# Nanobody Design Against a Plant Yippee-like Protein

The surface this nanobody covers combines hydrophobic and charged strand residues with glycine-containing loops. It belongs to the target, Protein yippee-like from Pentapetalae. All structures and binding effects here are computed rather than measured.

Target sequence: MASGDYPLYSCRNCRNPLAFYSDLISTSFKAKSGQAYMFSHVINVVLGKKEDRHMITGLYTIADIYCSNCGEELGWKYVMSYDIKQRYKEGNFIVEKLKILEEN

Starting nanobody: EVQLVESGGGVVQPGGSLRLSCAASGSYSNFNFIAWYRQAPGKQRELVALIYDDGGIRSADSVKGRFTISRVNAKDTVYLQMNSLRPEDTALYYCYMVVPRGGSTDRYWGQGTLVTVSS

Computed backbone of the complex, before any changes:
């Protein structure tokens, strides 16, 4: 894909490429740090241990994600949603806006 | 605070083997995972393998079948058995540990141990 030839988003700490614009689903998520983006796919991340976590919208199984280069905490992956209304999140990644740079 | 001390690096021929050790010390009650990373000259650091507190493991595709991460439950020591070594495995190998701290994490790096694969 022409617009997805290289990652648009990188780790703010070390510039490691993390995500393509074509995988961006939403900019309207929130984390403790503020705004967060949802992506259908990310690269160059390491998944932490799966754990159940209560969030405002319900109970989920998540894995936190870390930069594969510098180890910076980036966000989380939704592994499972216990609420049918939230199942659309499964398999998607949340990346905190404060943790990334938009390249270009 | 946690300290990580790597050992076992050295010079080895292609096709050879090495076993790296990472000893963790300090105060922690549990951990999320302990991992081996490596960084070759001029390249970004990359994950090699990791082990979760519950014993689950993951490895990079480039080392699957050749490298095995393991942990001895009675010790705070994690090992990386490296077999069938290739020149492209030459790198500084780092131990890395993620410790949960009530809603956040502490993250620790070792100083690194050098592995050189050379004929």
């Amino acid at each position: 894909m022409a617009s997805g030839d290289y990652p648009l988003y990188s780790c703010r700490n070390c510039r490691n490429p993390l995500a393509f614009y074509s995988d961006l689903i939403s900019t309207s998520f929130k984390a403790k740090s503020g705004q967060a983006y949802m992506f259908s796919h990310v690269i160059n991340v390491v998944l932490g241990k799966k754990e159940d976590r209560h969030m405002i919208t319900g109970l989920y199984t998540i894995a936190d994600i870390y930069c594969s280069n510098c180890g910076e905490e980036l966000g989380w992956k939704y592994v499972m949603s216990y609420d049918i209304k939230q199942r659309y999140k499964e398999g998607n990644f949340i990346v905190e806006k404060l943790k990334i740079l938009e390249e270009n | 605070e946690v300290q990580l001390v790597e050992s076992g690096g050295g010079v080895v021929q292609p096709g050879g083997s090495l076993r790296l050790s990472c000893a963790a010390s300090g105060s922690y009650s549990n951990f999320n995972f302990i991992a081996w990373y490596r960084q070759a000259p001029g390249k970004q650091r990359e994950l090699v393998a990791l082990i979760y507190d519950d014993g689950g493991i993951r490895s990079a595709d480039s080392v699957k079948g050749r490298f095995t991460i393991s942990r001895v439950n009675a010790k705070d020591t994690v090992y990386l058995q490296m077999n069938s070594l290739r020149p492209e495995d030459t790198a500084l190998y780092y131990c890395y540990m993620v410790v949960p701290r009530g809603g956040s994490t502490d993250r620790y790096w070792g100083q690194g141990t050098l592995v050189t694969v050379s004929s």

The starting nanobody lies across two target stretches, Val46 to Lys49 and Tyr66 to Glu73. Each candidate makes one or more swaps in the current lead, the best nanobody so far.

## Thr105Lys

Problem: Up, down, or flat: predicted binding after Thr105Lys?

Solution: Up. In the binder's CDR3 loop, threonine hydrogen-bonds to target Glu73. Lysine instead forms salt bridges with target Glu51 and Asp64, which probably outweigh repulsion from target Arg53 nearby. This candidate becomes the current lead.

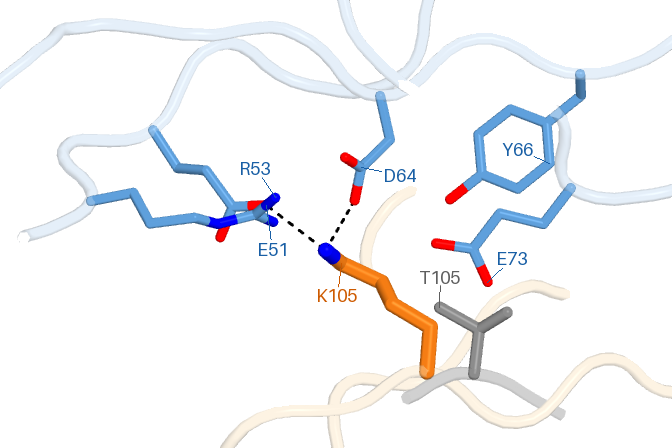
Thr105Lys, with the old side chain gray, the new one orange, and target Glu51, Arg53, Asp64, Tyr66 and Glu73 blue. These views use one predicted model apiece and draw its polar contacts as dashes; the description keeps to bonds found in a majority of the models.

## Phe33Leu/Gly103Arg

Problem: Should Phe33Leu/Gly103Arg be considered a gain-of-binding variant?

Solution: No, it loses much of its predicted binding. In CDR1, Phe33 rests against target Val46, Gly48 and Tyr66, while CDR3's Gly103 grazes target Lys32. The candidate cannot be placed reliably on the target. Either the missing ring or the bulky new charge could be responsible.

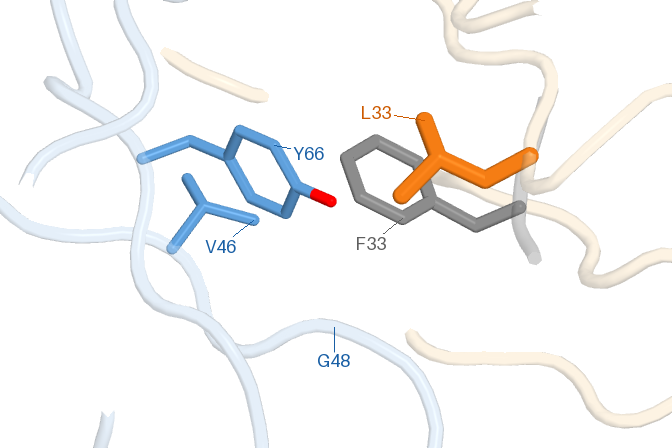
Phe33Leu beside target Val46, Gly48 and Tyr66.

## Pro100Leu

Problem: How does Pro100Leu affect the computed favourability of binding?

Solution: It goes down. This CDR3 proline has no lasting target contact, and leucine only brushes target Lys49. Binder Lys105 trades target Glu51 for Glu73, while binder Gln44 and Arg107 lose target Asn69 and Tyr66, respectively. Proline's rigidity may help position the loop.

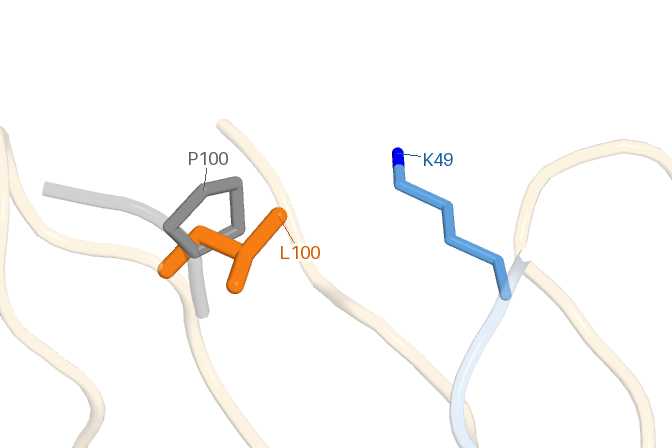
Pro100Leu with target Lys49.

## Asn32Trp/Phe33Leu

Problem: How does Asn32Trp/Phe33Leu change binding?

Solution: It severely erodes predicted binding, leaving no credible complex. In the current lead, Asn32 hydrogen-bonds to the backbone of target Lys49. Tryptophan may crowd that spot, though both candidates carrying Leu33 fare badly, which also casts suspicion on losing the phenyl ring.

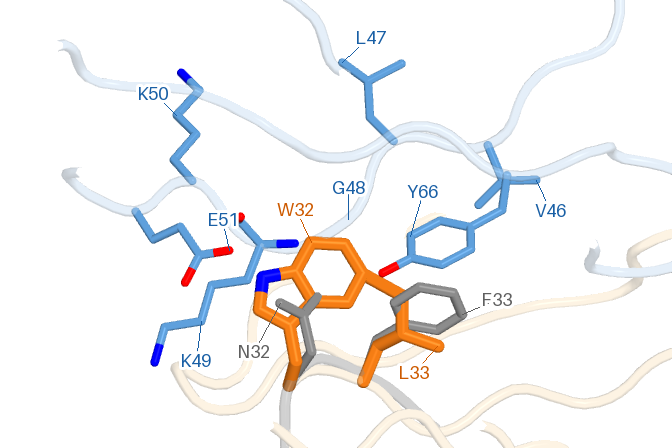
Asn32Trp/Phe33Leu overlaid on the earlier pose, with target Val46 through Glu51 and Tyr66.

## Tyr52Phe/Arg107Phe

Problem: Does Tyr52Phe/Arg107Phe do anything to binding at all?

Solution: Yes, it weakens modelled binding. In CDR2, Phe52 still covers target Gly48 and Lys49 but lacks tyrosine's hydrogen bond to the target Leu47 backbone. In CDR3, Phe107 touches target Tyr66 and Glu73, giving up arginine's hydrogen bond to Gly71 and salt bridge with Glu72. The contacts of binder Gln44 and Lys105 change too, and neither swap can be blamed alone.

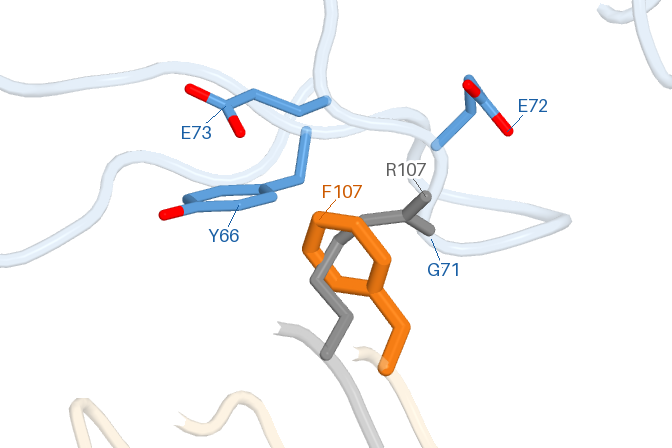
Arg107Phe among target Tyr66, Gly71, Glu72 and Glu73.

## Asp54Tyr

Problem: Is predicted binding up, down, or flat after Asp54Tyr?

Solution: Down. This CDR2 aspartate has no consistent partner in the current lead. Tyrosine just reaches target Lys49, and binder Gln44 leaves target Asn69. Removing a negative charge near that lysine may cost some longer-range attraction.

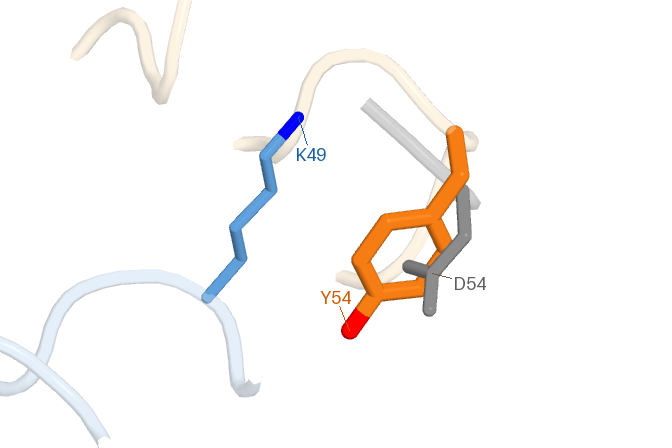
Asp54Tyr with target Lys49.

## Tyr96Ser

Problem: Does Tyr96Ser count as a gain-of-binding variant?

Solution: No, predicted binding falls sharply, and no dependable arrangement emerges. At the base of CDR3, Tyr96 lies against target Gly71 and hydrogen-bonds to its backbone. Glycine leaves the backbone accessible to a flat ring, and serine is probably too short to reach it.

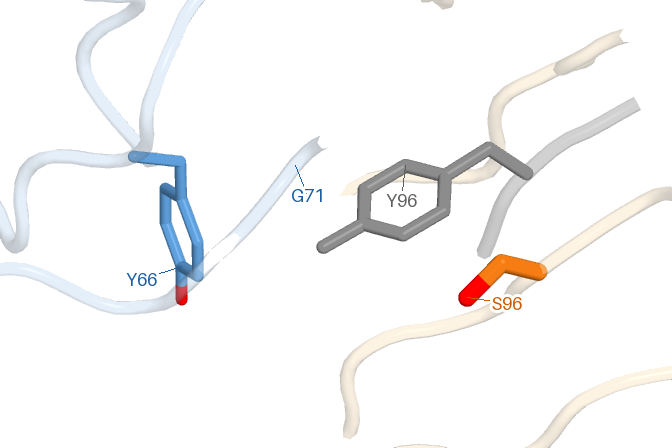
Tyr96Ser beside target Tyr66 and Gly71.

## Leu50Ile

Problem: What happens to the computed favourability of binding with Leu50Ile?

Solution: It goes down. Either side chain at this CDR2 position only skims target Val46 and Leu47. In the binder's framework, Tyr37 gains contact with target Val46 while Gln44 loses target Asn69. These contacts do not clearly explain the decline.

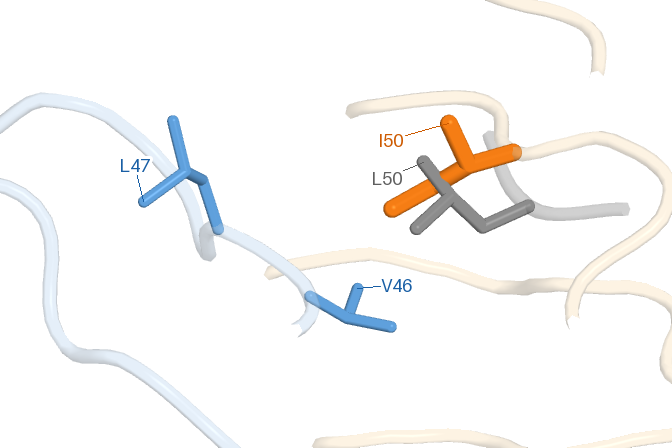
Leu50Ile near target Val46 and Leu47.

## Phe33Val/Leu50Tyr

Problem: Briefly, how does Phe33Val/Leu50Tyr change binding?

Solution: It greatly erodes expected binding, and the nanobody's placement becomes uncertain. Valine may underfill the space over target Val46, Gly48 and Tyr66, or tyrosine may crowd target Val46 and Leu47. The two effects cannot be separated.

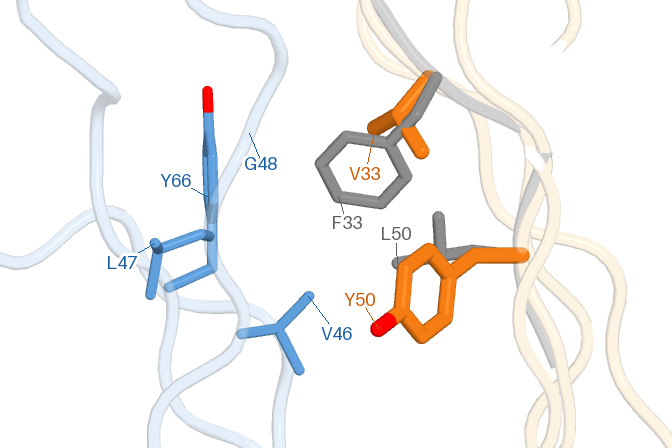
Phe33Val/Leu50Tyr overlaid on the earlier pose, with target Val46, Leu47, Gly48 and Tyr66.

## Leu50Trp/Tyr96Phe

Problem: Does Leu50Trp/Tyr96Phe affect binding at all?

Solution: Yes, it drastically weakens predicted binding, with no convincing fit. Phe96 keeps a ring but lacks the hydroxyl for bonding to target Gly71, while Trp50 adds bulk near target Val46 and Leu47. Either could account for the loss.

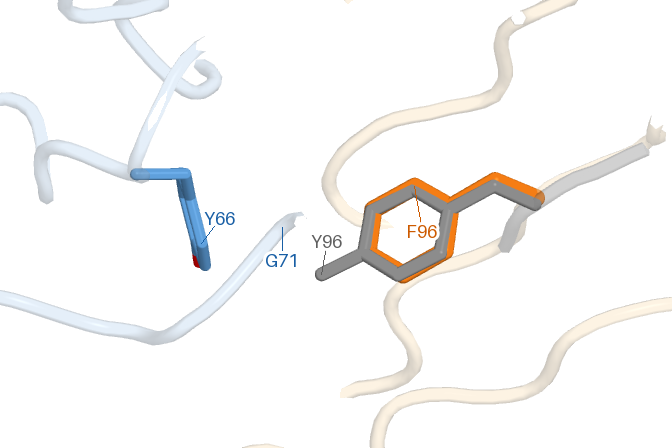
Tyr96Phe overlaid on the earlier pose, with target Tyr66 and Gly71.

## Tyr52Arg/Tyr96Ala

Problem: Up, down, or flat: modelled binding after Tyr52Arg/Tyr96Ala?

Solution: Far down, with no trustworthy complex. Both tyrosines hydrogen-bond to the target backbone, at Leu47 and Gly71, and both cover a glycine. Flexible arginine and small alanine probably replace them poorly, though each swap's share is unknown.

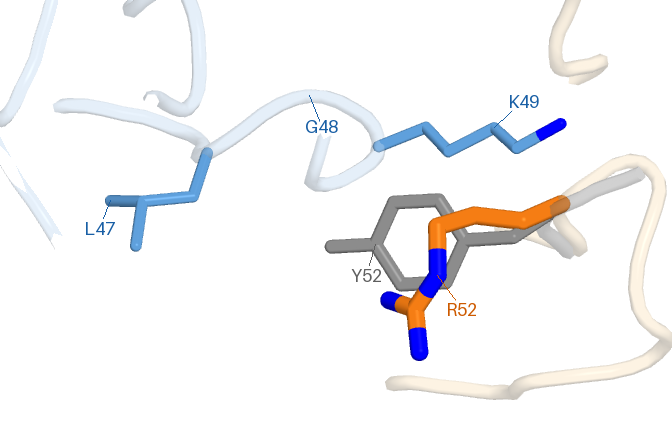
Tyr52Arg overlaid on the earlier pose, with target Leu47, Gly48 and Lys49.

## Arg107Ile

Problem: Should Arg107Ile be considered a gain-of-binding variant?

Solution: Yes, it is predicted to gain binding. Isoleucine stays against target Tyr66 while giving up arginine's bonds to target Gly71 and Glu72. A compact hydrophobic side chain may suit that ring, and arginine's bonds may not repay the cost of immobilising it and shedding its water. The swap joins Thr105Lys in the current lead.

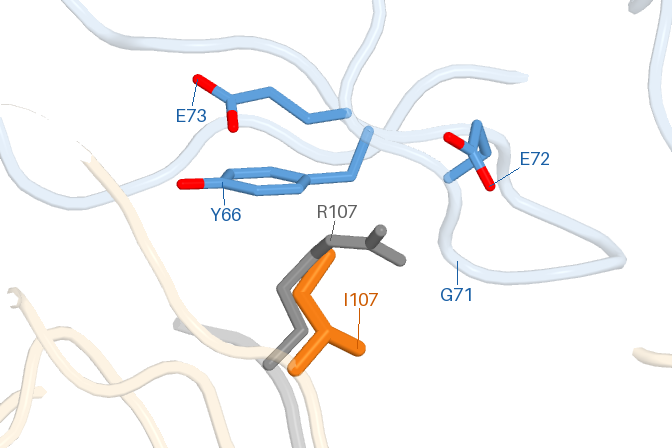
Arg107Ile among target Tyr66, Gly71, Glu72 and Glu73.

## Tyr52Phe/Ile107Ser

Problem: How is the predicted thermodynamic favourability of binding affected by Tyr52Phe/Ile107Ser?

Solution: It drops steeply, leaving the interface unresolved. Small, polar serine probably cannot replace isoleucine against target Tyr66, and Phe52 lacks the hydroxyl that bonds to target Leu47. Both changes may contribute.

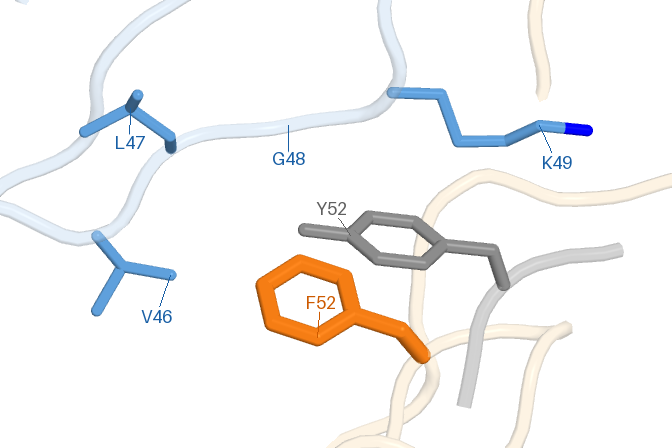
Tyr52Phe beside target Val46, Leu47, Gly48 and Lys49.

## Tyr52His

Problem: In short, what does Tyr52His do to binding?

Solution: It badly erodes computed binding, and no reliable binding mode remains. Histidine is smaller and more polar than tyrosine, so it may cover target Gly48 and Lys49 poorly while also falling short of the target Leu47 backbone.

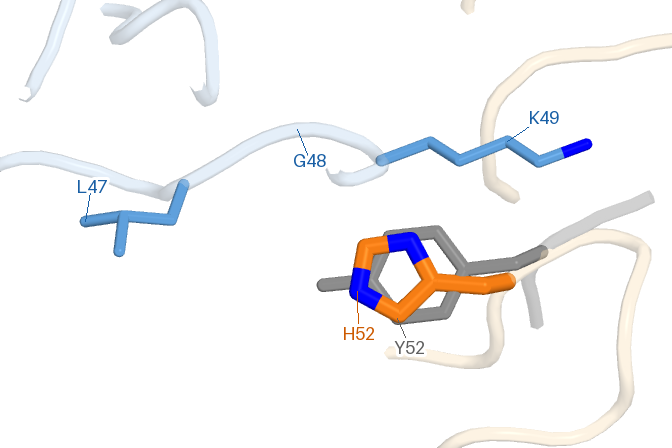
Tyr52His beside target Leu47, Gly48 and Lys49.

## Asn32Asp/Tyr52Phe

Problem: Does Asn32Asp/Tyr52Phe make any difference to binding?

Solution: Yes, it strengthens predicted binding. Both positions lose their hydrogen bonds to the target backbone, but Asp32 still touches target Lys49, and Phe52 covers target Gly48 and Lys49. Binder Arg58 now bonds to the target Leu47 backbone, while binder Phe33 loses target Val46.

Arg58 may compensate for the missing hydroxyl, and aspartate may be drawn to Lys49 despite the like charge of target Glu51 nearby. Neither swap earns the credit alone, and both enter the current lead.

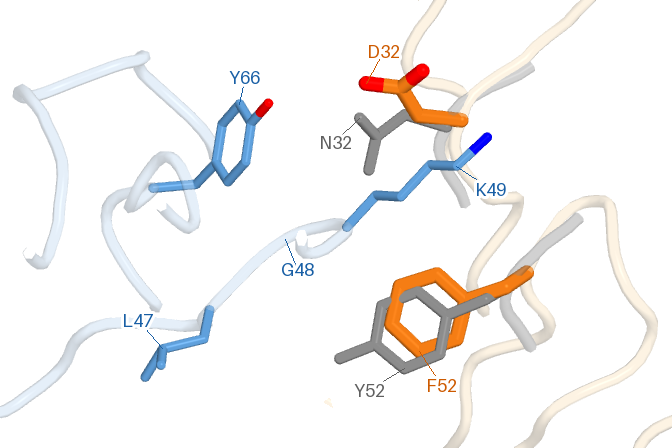
Asn32Asp/Tyr52Phe with target Leu47, Gly48, Lys49 and Tyr66.

## Arg58Leu

Problem: Is expected binding up, down, or flat after Arg58Leu?

Solution: Far down. This CDR2 arginine hydrogen-bonds to the target Leu47 backbone, whereas leucine finds no stable contact. Binder Asp32 also slips off target Lys49. With phenylalanine at binder position 52, the arginine's bond is probably hard to spare.

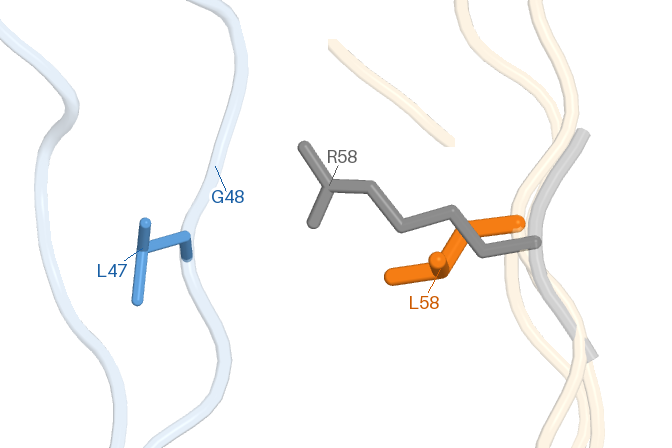
Arg58Leu near target Leu47 and Gly48.

## Phe33Lys/Ile107Ala

Problem: Is Phe33Lys/Ile107Ala a gain-of-binding variant?

Solution: No, it suffers a large predicted loss and has no well-defined position on the target. Phe33 and Ile107 both lean on target Tyr66, and also touch target Gly48 and Glu72, respectively. Together, a charged residue and a tiny one probably dismantle this hydrophobic cluster.

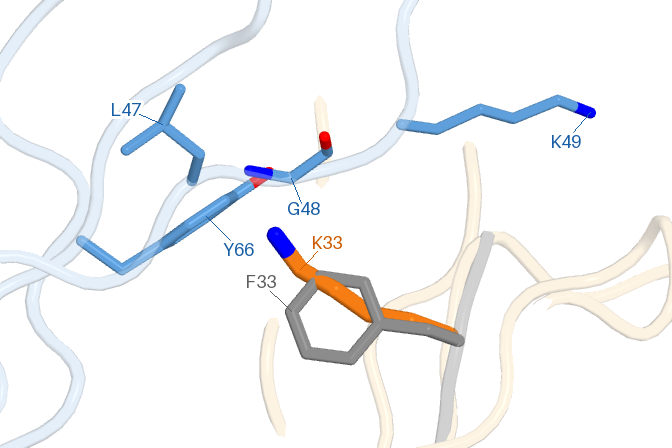
Phe33Lys overlaid on the earlier pose, with target Leu47, Gly48, Lys49 and Tyr66.

## Asn32Asp/Tyr52Phe/Thr105Lys/Arg107Ile

The best design carries these four swaps. Its predicted binding is far better than the starting nanobody's, and its interface is modelled with confidence.

Final nanobody: EVQLVESGGGVVQPGGSLRLSCAASGSYSNFDFIAWYRQAPGKQRELVALIFDDGGIRSADSVKGRFTISRVNAKDTVYLQMNSLRPEDTALYYCYMVVPRGGSKDIYWGQGTLVTVSS

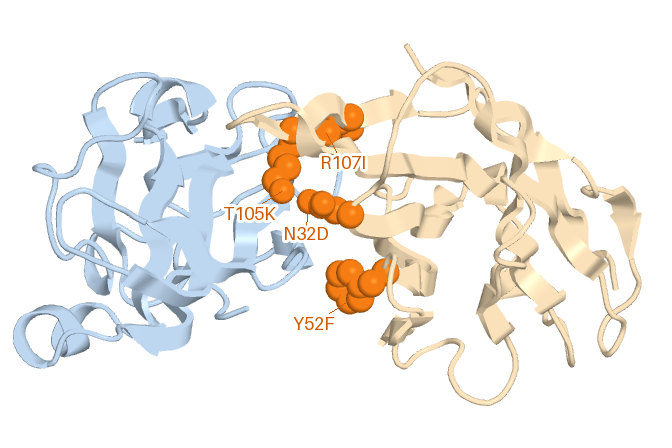
The final complex, with the target pale blue, the binder pale orange and the changed side chains as orange spheres.

## What this target wants from a binder

The predictions favour hydrophobic cover for target Tyr66, supplied by binder Phe33, Val98 and Ile107. They also favour aromatic rings over the target's glycines: Phe33 and Phe52 on Gly48, and Tyr96 on Gly71. The binder's framework extends the interface, with Leu47 on target Val46 and Tyr37, Arg45 and Trp109 along target Ser68 to Cys70.

Around this core, the favoured design pairs Lys105 with target Glu51 and Asp64, and places Asp32 and Asp53 by target Lys49. It hydrogen-bonds to the target backbone at Gly71 through Tyr96, and at Leu47 through Arg58, which takes over from Tyr52.

The predictions argue against serine at binder position 96, histidine at 52 and leucine at 58, and for keeping Leu50, Asp54 and Pro100 despite their scant contacts. Removing the ring at 33 or putting a very small residue at 107 also looks best avoided, although that evidence comes only from paired swaps.